# Side-chain swaps in a minibinder against a Colletotrichum phosphopantetheinyl transferase

The binder covered a mostly helical surface of its target, lined with arginines and lysines and interrupted by a few acidic and nonpolar side chains. The target was a 4'-phosphopantetheinyl transferase domain-containing protein from the Colletotrichum acutatum species complex, and the binder was an 86-residue minibinder that met it with two helices.

Target sequence: MLPPKRFPFPLQLGTDLCQISRIYRILASDKESRFLRRILTKDERLAIPADLKSADASATPSEYSKDDDFQTLKKRNPLLWKNASFLAGRFAAKEATFKAHPTRNLTWHDITIVRKRFEQLKNIGELNEAKEPKKLEAKETEPPSANGSGPPVAIVRSIHEGTPGQEVLLSISHDGDYATAVCLAFEAQSDG

Starting binder sequence: GLAELLRILAYLMRRKSKAVDVLDKLLDKLDAARDAQEQVGDDGSPKAKAIRRKKRKLERKIRKQRKVVRTLARKVEKVERLIEQQ

Modelled complex:
Amino acid sequence: MLPPKRFPFPLQLGTDLCQISRIYRILASDKESRFLRRILTKDERLAIPADLKSADASATPSEYSKDDDFQTLKKRNPLLWKNASFLAGRFAAKEATFKAHPTRNLTWHDITIVRKRFEQLKNIGELNEAKEPKKLEAKETEPPSANGSGPPVAIVRSIHEGTPGQEVLLSISHDGDYATAVCLAFEAQSDG
Amino acid sequence: GLAELLRILAYLMRRKSKAVDVLDKLLDKLDAARDAQEQVGDDGSPKAKAIRRKKRKLERKIRKQRKVVRTLARKVEKVERLIEQQ
């Protein structure tokens, strides 16, 4: 049998699935702060909306049985569930990104998840000042979504210090007790 | 105007970043105290009691610092919304 031809594009895929209720229980425990600092960069923690940061430090972890289904957990503490769902998405996104870079020794802090919409909106003055048409790429950079809900992307730290990070494509979805993510990345240089 | 709002945003973001640095140092100390307690155990010894007291004191400081960070985060979000309205 002849060996198969290689995939003809320099692309790598990664995917991951993260259980939201697992994250929920970590956030309800005394491991919450260590988990967040391990998974999220400082910049990511700074970007979290203030209402998601209102962790219930007075929560009683003994009220959350290991056997409770996710709908019970969600009903009991909806804010904690919202936070867990958000973080499960970020966890899955970074795991998918790790898998899309099999030749690199990435760490959690080598990957930053951002949303592109803020950079677009910072140019609002240009839109308001445009008395003559500017070549704005609004179709590519102006999603029709409400309230700054632009697509997430991952920025992977460059091997070479002082060079910009590499944007990679990312999609995150939530359903039921799970968050999932897919990452499409350009074939990276070896760490070696 | 917009220029003033951007200056205010930069100031608040710097203050928030410093507040998070303070919080991270407190959390590192709490992590160290938790690790020390695992080594000693949770008996009635004077050493175990001292560690529990240190943990409670750190937890109070952390709770206060989280409020500082949250207040700054809400101010940042308010200014960001004002900028979007420009």

All structures were predicted, and every effect on binding was computed from them rather than measured. Each round applied one or more swaps to the best design so far and was compared with that design. Swapped residues always belonged to the binder.

## Along the first helix

Round 1 changed Met13 to Arg, Lys16 to Glu and Leu27 to Ser. Met13 had no steady contact, Lys16 touched target Leu46 near the like-charged Lys53, and Leu27 lay against target Ser33 and Arg37. Predicted binding improved, and all three swaps were kept. In a shifted pose, Glu16 formed a salt bridge with target Lys53, while Arg13 and Ser27 hydrogen-bonded to the target's Leu121 backbone and Ser33, respectively. Turning repulsion into attraction plausibly helped, although no swap was tested alone.

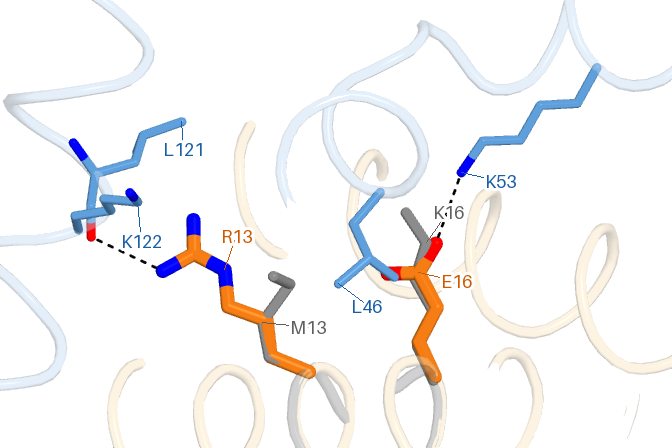
Lys16 to Glu and Met13 to Arg near target Leu46, Lys53 and Leu121, with old side chains gray, new ones orange and target residues blue. Dashes in these pictures mark polar contacts in a single prediction; the text goes by what most predictions agree on, which may be fewer bonds.

Round 2 changed Leu30, which had no steady target contact, to Lys. Predicted binding was stronger, and the swap was retained. Lys30 only grazed target Asp30, but the pose shifted and binder Lys55 gained a salt bridge to that aspartate. Extra positive charge near an acidic residue may have favored this arrangement.

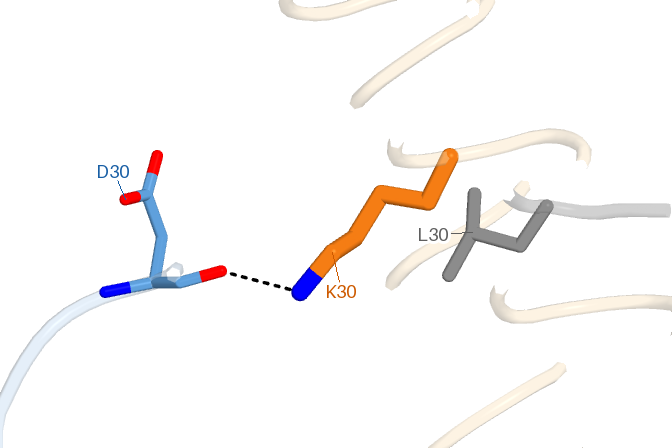
Leu30 to Lys beside target Asp30.

Round 3 changed Asp24 to Phe and Asp35 to Phe. Asp24 had paired with target Arg45 and rested against Arg37, while Asp35 paired with target Arg34. Predicted binding was greatly reduced, and the swaps were dropped. The variant could not be placed reliably, probably because uncharged rings could not replace the salt bridges.

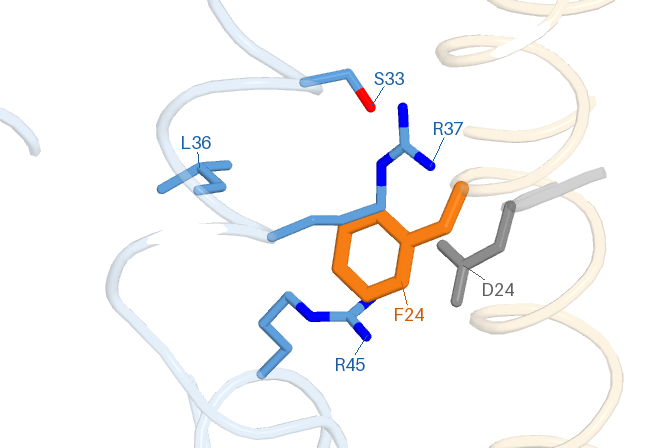
Asp24 to Phe, overlaid on the earlier pose, near target Arg37 and Arg45.

Round 4 combined Glu16 to Leu, Asp24 to Asn and Glu84 to Trp. The first two had bridged to target Lys53 and Arg45, respectively, whereas Glu84 had no steady partner. Predicted binding was much weaker, and none was kept. No dependable pose emerged, and the removal of two charge pairs was a likely cause.

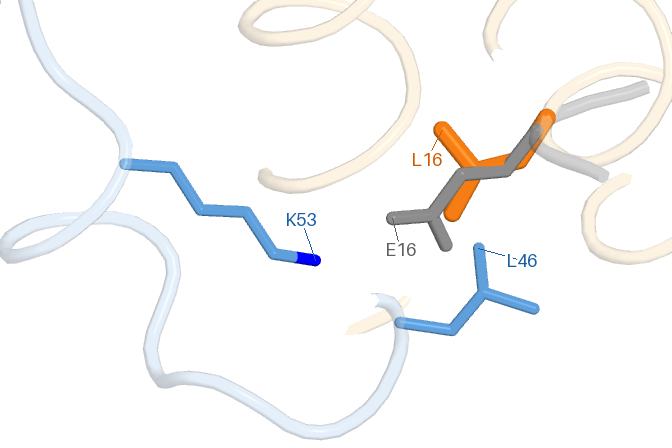
Glu16 to Leu, overlaid on the earlier pose, near target Leu46 and Lys53.

In round 5, the swaps were Leu6 to Thr and Val20 to Phe. Leu6 had touched target Ile124, and Val20 sat against target Lys42 and Leu46. The pair sharply reduced predicted binding and was discarded. The binder's placement became uncertain. Phenylalanine may have been too bulky for the valine's space, though Thr6 could also have contributed.

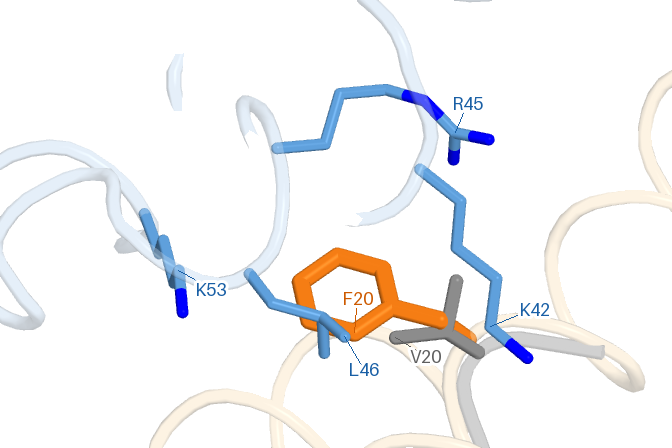
Val20 to Phe, overlaid on the earlier pose, near target Lys42, Arg45 and Leu46.

## Around target Asp30 and Glu32

Round 6 changed Asp24 to Ala and Arg66 to Tyr. Asp24 had paired with target Arg45, and Arg66 with target Glu32 and Asp56. Predicted binding was far weaker, so neither swap was kept. No reliable complex was obtained, possibly because both helices lost salt bridges at once.

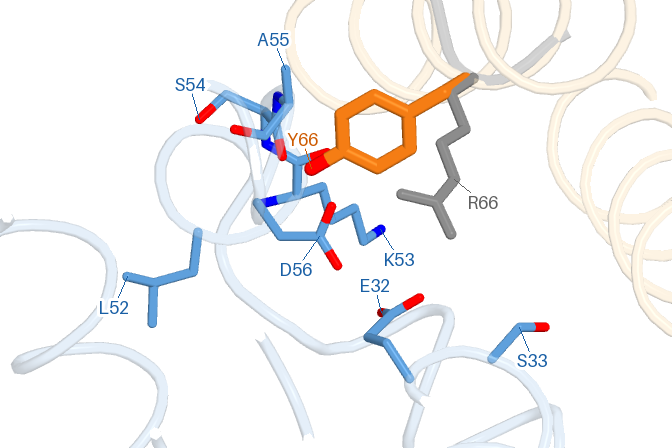
Arg66 to Tyr, overlaid on the earlier pose, near target Glu32, Ser33 and Asp56.

Round 7 changed Gly1 to Thr and Arg34 to Trp. Gly1 had no steady contact, while binder Arg34 hydrogen-bonded to the backbone of target Asp30, close to the target's own Arg34. Predicted binding was greatly reduced, and both were dropped. Thr1 found no partner, and Trp34 lay against target Asp30 in a shifted pose that cost binder Lys55 its salt bridge and Ser17 a backbone hydrogen bond. The large ring may have displaced the binder.

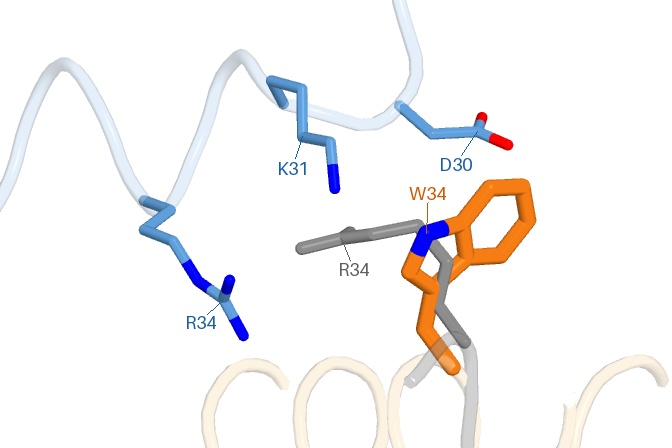
Arg34 to Trp beside target Asp30, Lys31 and Arg34.

Round 8 changed Arg34 to Ile and Arg66 to Lys. The former arginine had bonded to the target's Asp30 backbone, the latter to its Glu32 and Asp56. Predicted binding improved, and both swaps were carried forward. Ile34 nestled against target Asp30 and Lys31, Lys66 kept the Glu32 bridge, and the pose shifted, with binder Glu38 now pairing with target Lys31. Relief of repulsion from target Arg34, together with a better fit, may have contributed.

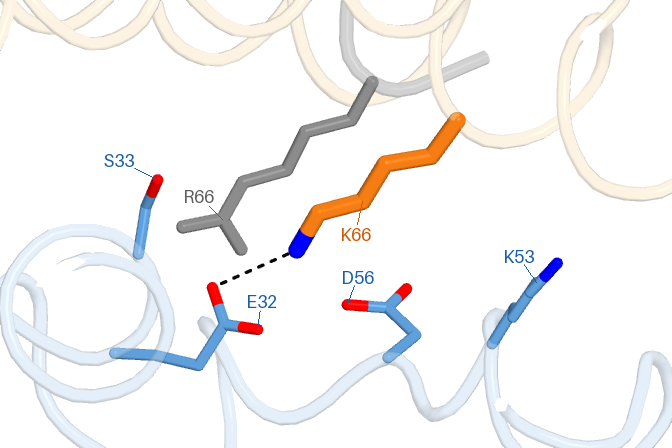
Arg66 to Lys near target Glu32 and Asp56.

## Along the second helix

Round 9 changed Leu72, which had no steady contact with the target, to Tyr. Predicted binding was essentially unchanged, and leucine stayed. Tyr72 also lacked a partner, which probably explained the neutral result, although binder Ser17 lost a backbone hydrogen bond.

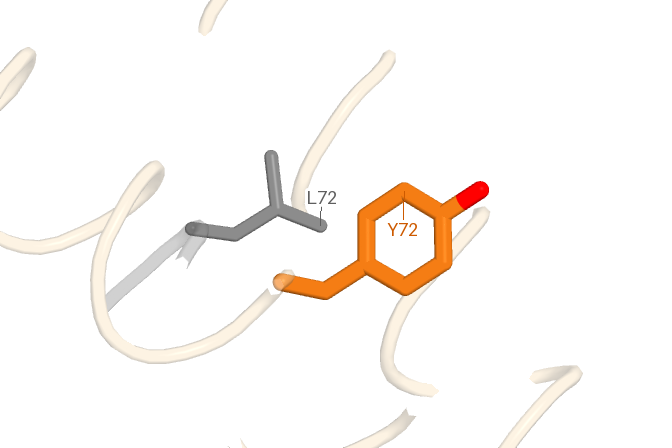
Leu72 to Tyr, with no target residue close enough to be drawn.

Round 10 combined Glu16 to Asn, Arg63 to Lys and Glu77 to Gln. On the target, Glu16 had paired with Lys53, Arg63 had hydrogen-bonded to Ser58, and Glu77 to the Ala50 backbone. Predicted binding was weaker, and the swaps were set aside. All three bonds disappeared, leaving Asn16 against target Leu46 and Gln77 just brushing target Pro49 and Ala50. Any of these losses could have mattered.

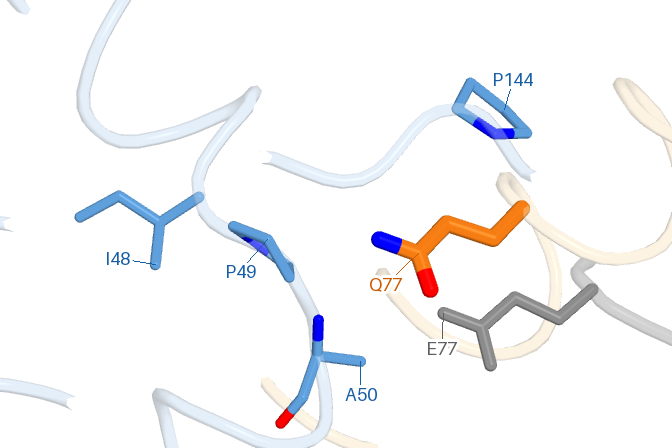
Glu77 to Gln near target Pro49 and Ala50.

Round 11 changed Leu6 to Met and Arg70 to Trp. Leu6 by then had no steady contact, and Arg70 rested on target Ser54. The pair strengthened predicted binding and joined the best design so far. Met6 remained without a partner, whereas Trp70 covered target Lys53 and Ser54. Broader packing by the ring was the likelier explanation, though the swaps were not separated.

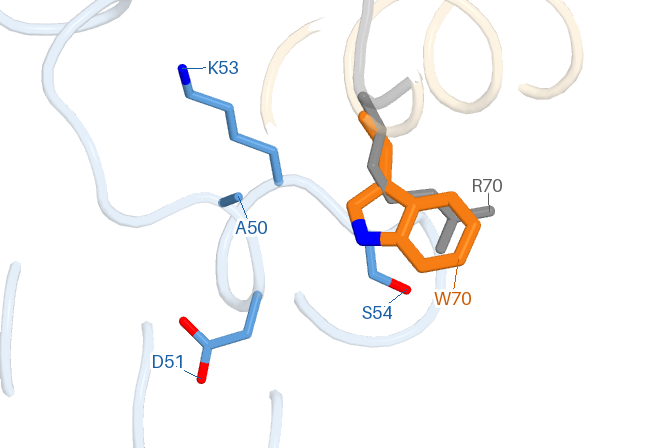
Arg70 to Trp near target Lys53 and Ser54.

## Both helices across the target surface

Round 12 changed Glu16 to Asn and Asp24 to Glu, altering the salt-bridge partners of target Lys53 and Arg45. Predicted binding was much weaker, and neither was retained. In a shifted pose, Glu24 still paired with Arg45, but Asn16 kept only its contact with target Leu46. The lost charge pair, the longer acid or both may have been responsible.

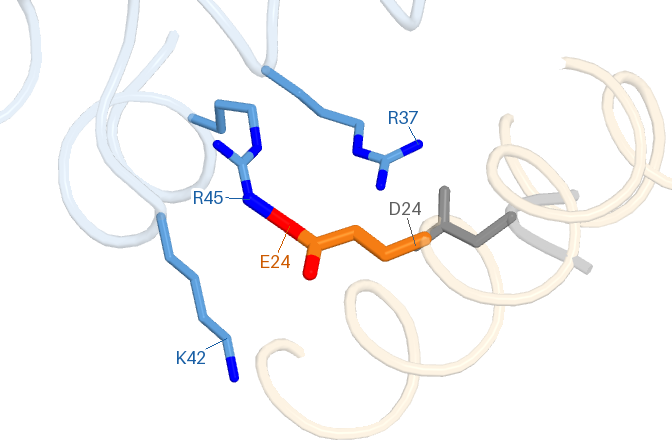
Asp24 to Glu near target Arg37, Lys42 and Arg45.

Round 13 combined Asp21 to Gln, Trp70 to Ser and Ala73 to Ser. Asp21 had bridged to target Lys42, Trp70 covered target Lys53 and Ser54, and Ala73 touched target Ala50 and Lys53. A large reduction in predicted binding ruled out the set. Both serines kept those neighbors and added hydrogen bonds, but Gln21 scarcely reached Lys42. The new bonds apparently could not offset losing a salt bridge and a broad ring.

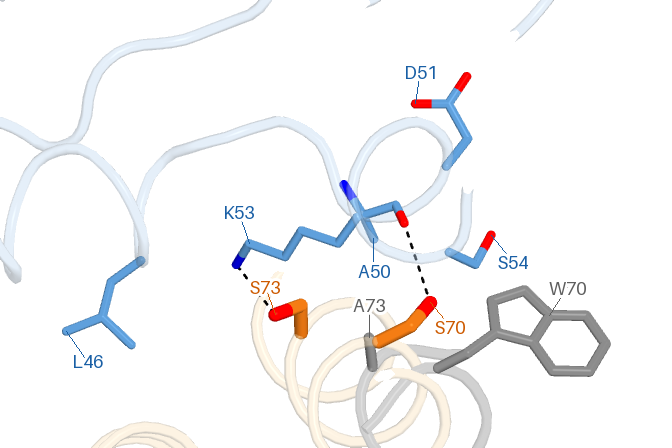
Trp70 to Ser and Ala73 to Ser near target Ala50, Lys53 and Ser54.

Round 14 changed Asp24 to Glu, Ile34 to Leu and Val69 to Leu. Asp24 had paired with target Arg45, Ile34 lay against target Asp30 and Lys31, and Val69 skimmed target Lys53. Predicted binding was far weaker, and all were dropped. Glu24 bridged to target Arg37 and Arg45, Leu34 moved onto target Arg34, and Leu69 had no steady contact. Binder Ser17 lost its hydrogen bonds to target Lys42, suggesting a poorer fit despite the added salt bridge.

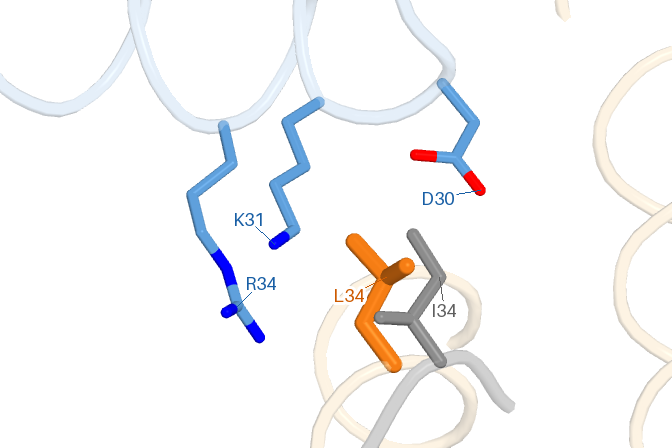
Ile34 to Leu beside target Asp30, Lys31 and Arg34.

Round 15 changed only Lys66 to Tyr. The lysine had paired with target Glu32 and hydrogen-bonded to target Ser58. Predicted binding was sharply reduced, so lysine stayed. The variant had no trustworthy pose. Since arginine and lysine both reached Glu32, this position probably needed a flexible, positively charged side chain.

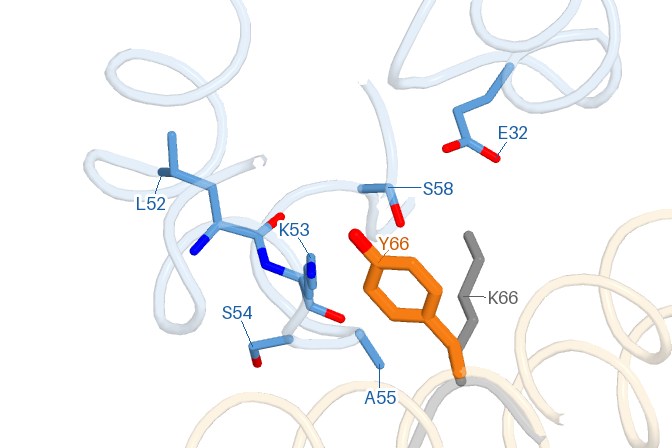
Lys66 to Tyr, overlaid on the earlier pose, near target Glu32 and Ser58.

In round 16, the swaps were Asp28 to Leu and Ala73 to Val. Asp28 had bridged to target Arg37, and Ala73 sat against target Ala50 and Lys53. Predicted binding was much weaker, and both were discarded. The complex could not be modelled with confidence, perhaps through loss of the charge pair or crowding by valine.

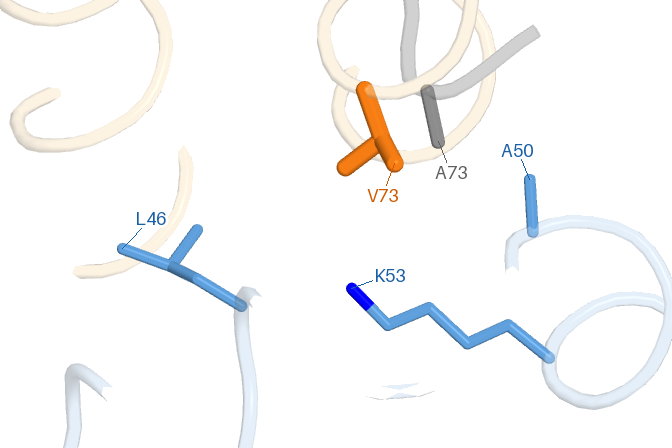
Ala73 to Val near target Leu46, Ala50 and Lys53.

Round 17 combined Ile34 to Asp, Val69 to Tyr and Trp70 to Tyr. On the target, Ile34 had touched Asp30 and Lys31, Val69 grazed Lys53, and Trp70 covered Lys53 and Ser54. Predicted binding was reduced, and the set was not kept. Both tyrosines touched and hydrogen-bonded to target Lys53, but Asp34 had no steady partner and binder Lys30 let go of target Asp30. Repulsion between the aspartates may have outweighed the gains.

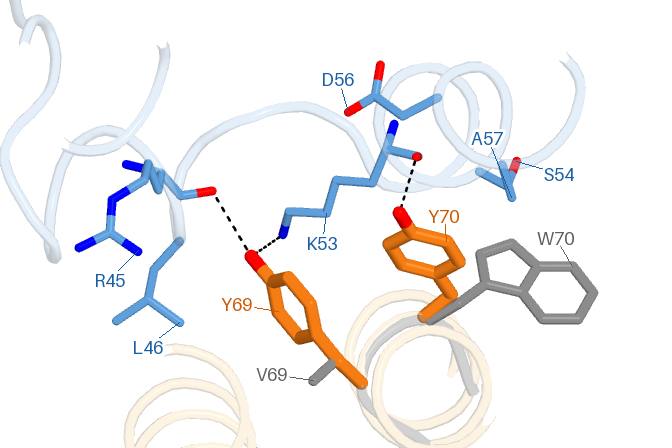
Trp70 to Tyr and Val69 to Tyr near target Arg45, Lys53 and Ser54.

Round 18 changed Val20, which lay against target Lys42 and Leu46, to Met. Predicted binding was weaker, and valine stayed. Met20 kept both neighbors and also reached target Arg45, while the pose shifted. As with phenylalanine, a larger side chain may have disturbed the seating of the helix.

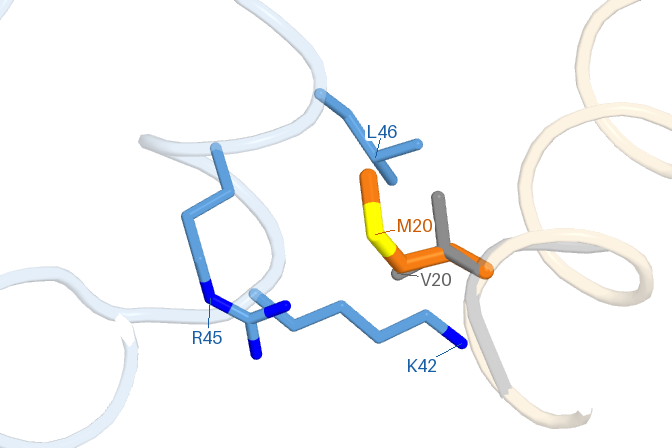
Val20 to Met near target Lys42, Arg45 and Leu46.

## The whole interface

The best design overall came from round 11, with a confidently modelled interface and far stronger predicted binding than the start. It carried Leu6 to Met, Met13 to Arg, Lys16 to Glu, Leu27 to Ser, Leu30 to Lys, Arg34 to Ile, Arg66 to Lys and Arg70 to Trp. Of these, Met6 and Arg13 made no steady target contact in the final complex.

Final binder sequence: GLAELMRILAYLRRRESKAVDVLDKLSDKKDAAIDAQEQVGDDGSPKAKAIRRKKRKLERKIRKQKKVVWTLARKVEKVERLIEQQ

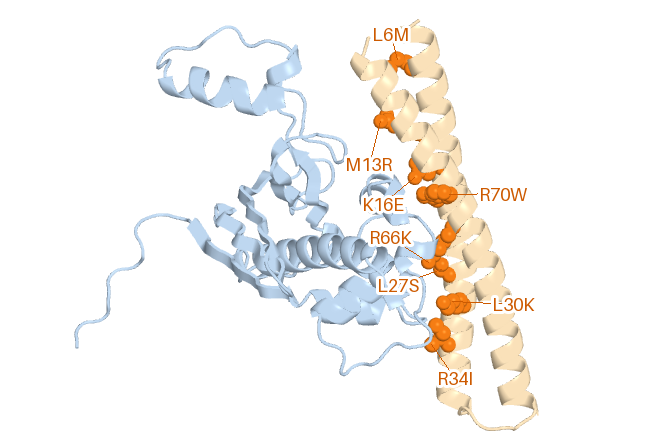
The final complex, with the target pale blue, the binder pale orange and side chains that differ from the start as orange spheres.

The predictions favored an acidic stripe on the first helix, matched to the target's basic residues. Binder Glu16 paired with target Lys53, and, in the same binder-to-target order, Asp21 with Lys42, Asp24 with Arg45, Asp28 with Arg37, Asp31 with Arg34 and Arg37, Asp35 with Arg34, and Glu38 with Lys31. Where the target turned acidic, they favored positive charge: binder Lys30 and Lys55 at target Asp30, and binder Lys66 at target Glu32.

Among these charges, the preferred size depended on the site. Compact Val20 suited target Lys42 and Leu46, Ile34 suited target Asp30 and Lys31, and broad Trp70 with small Ala73 covered target Ala50, Lys53 and Ser54. Binder Ser17, Ser27 and Glu77 supplied hydrogen bonds.

Single swaps argued most directly against tyrosine at binder position 66 and a larger residue at 20. Combined swaps suggested also avoiding neutral replacements in the acidic stripe, a longer acid at 24, and tryptophan, leucine or aspartate at 34. Overall, the predictions favored matched charges and side chains sized to their sites over extra contacts gained at their expense.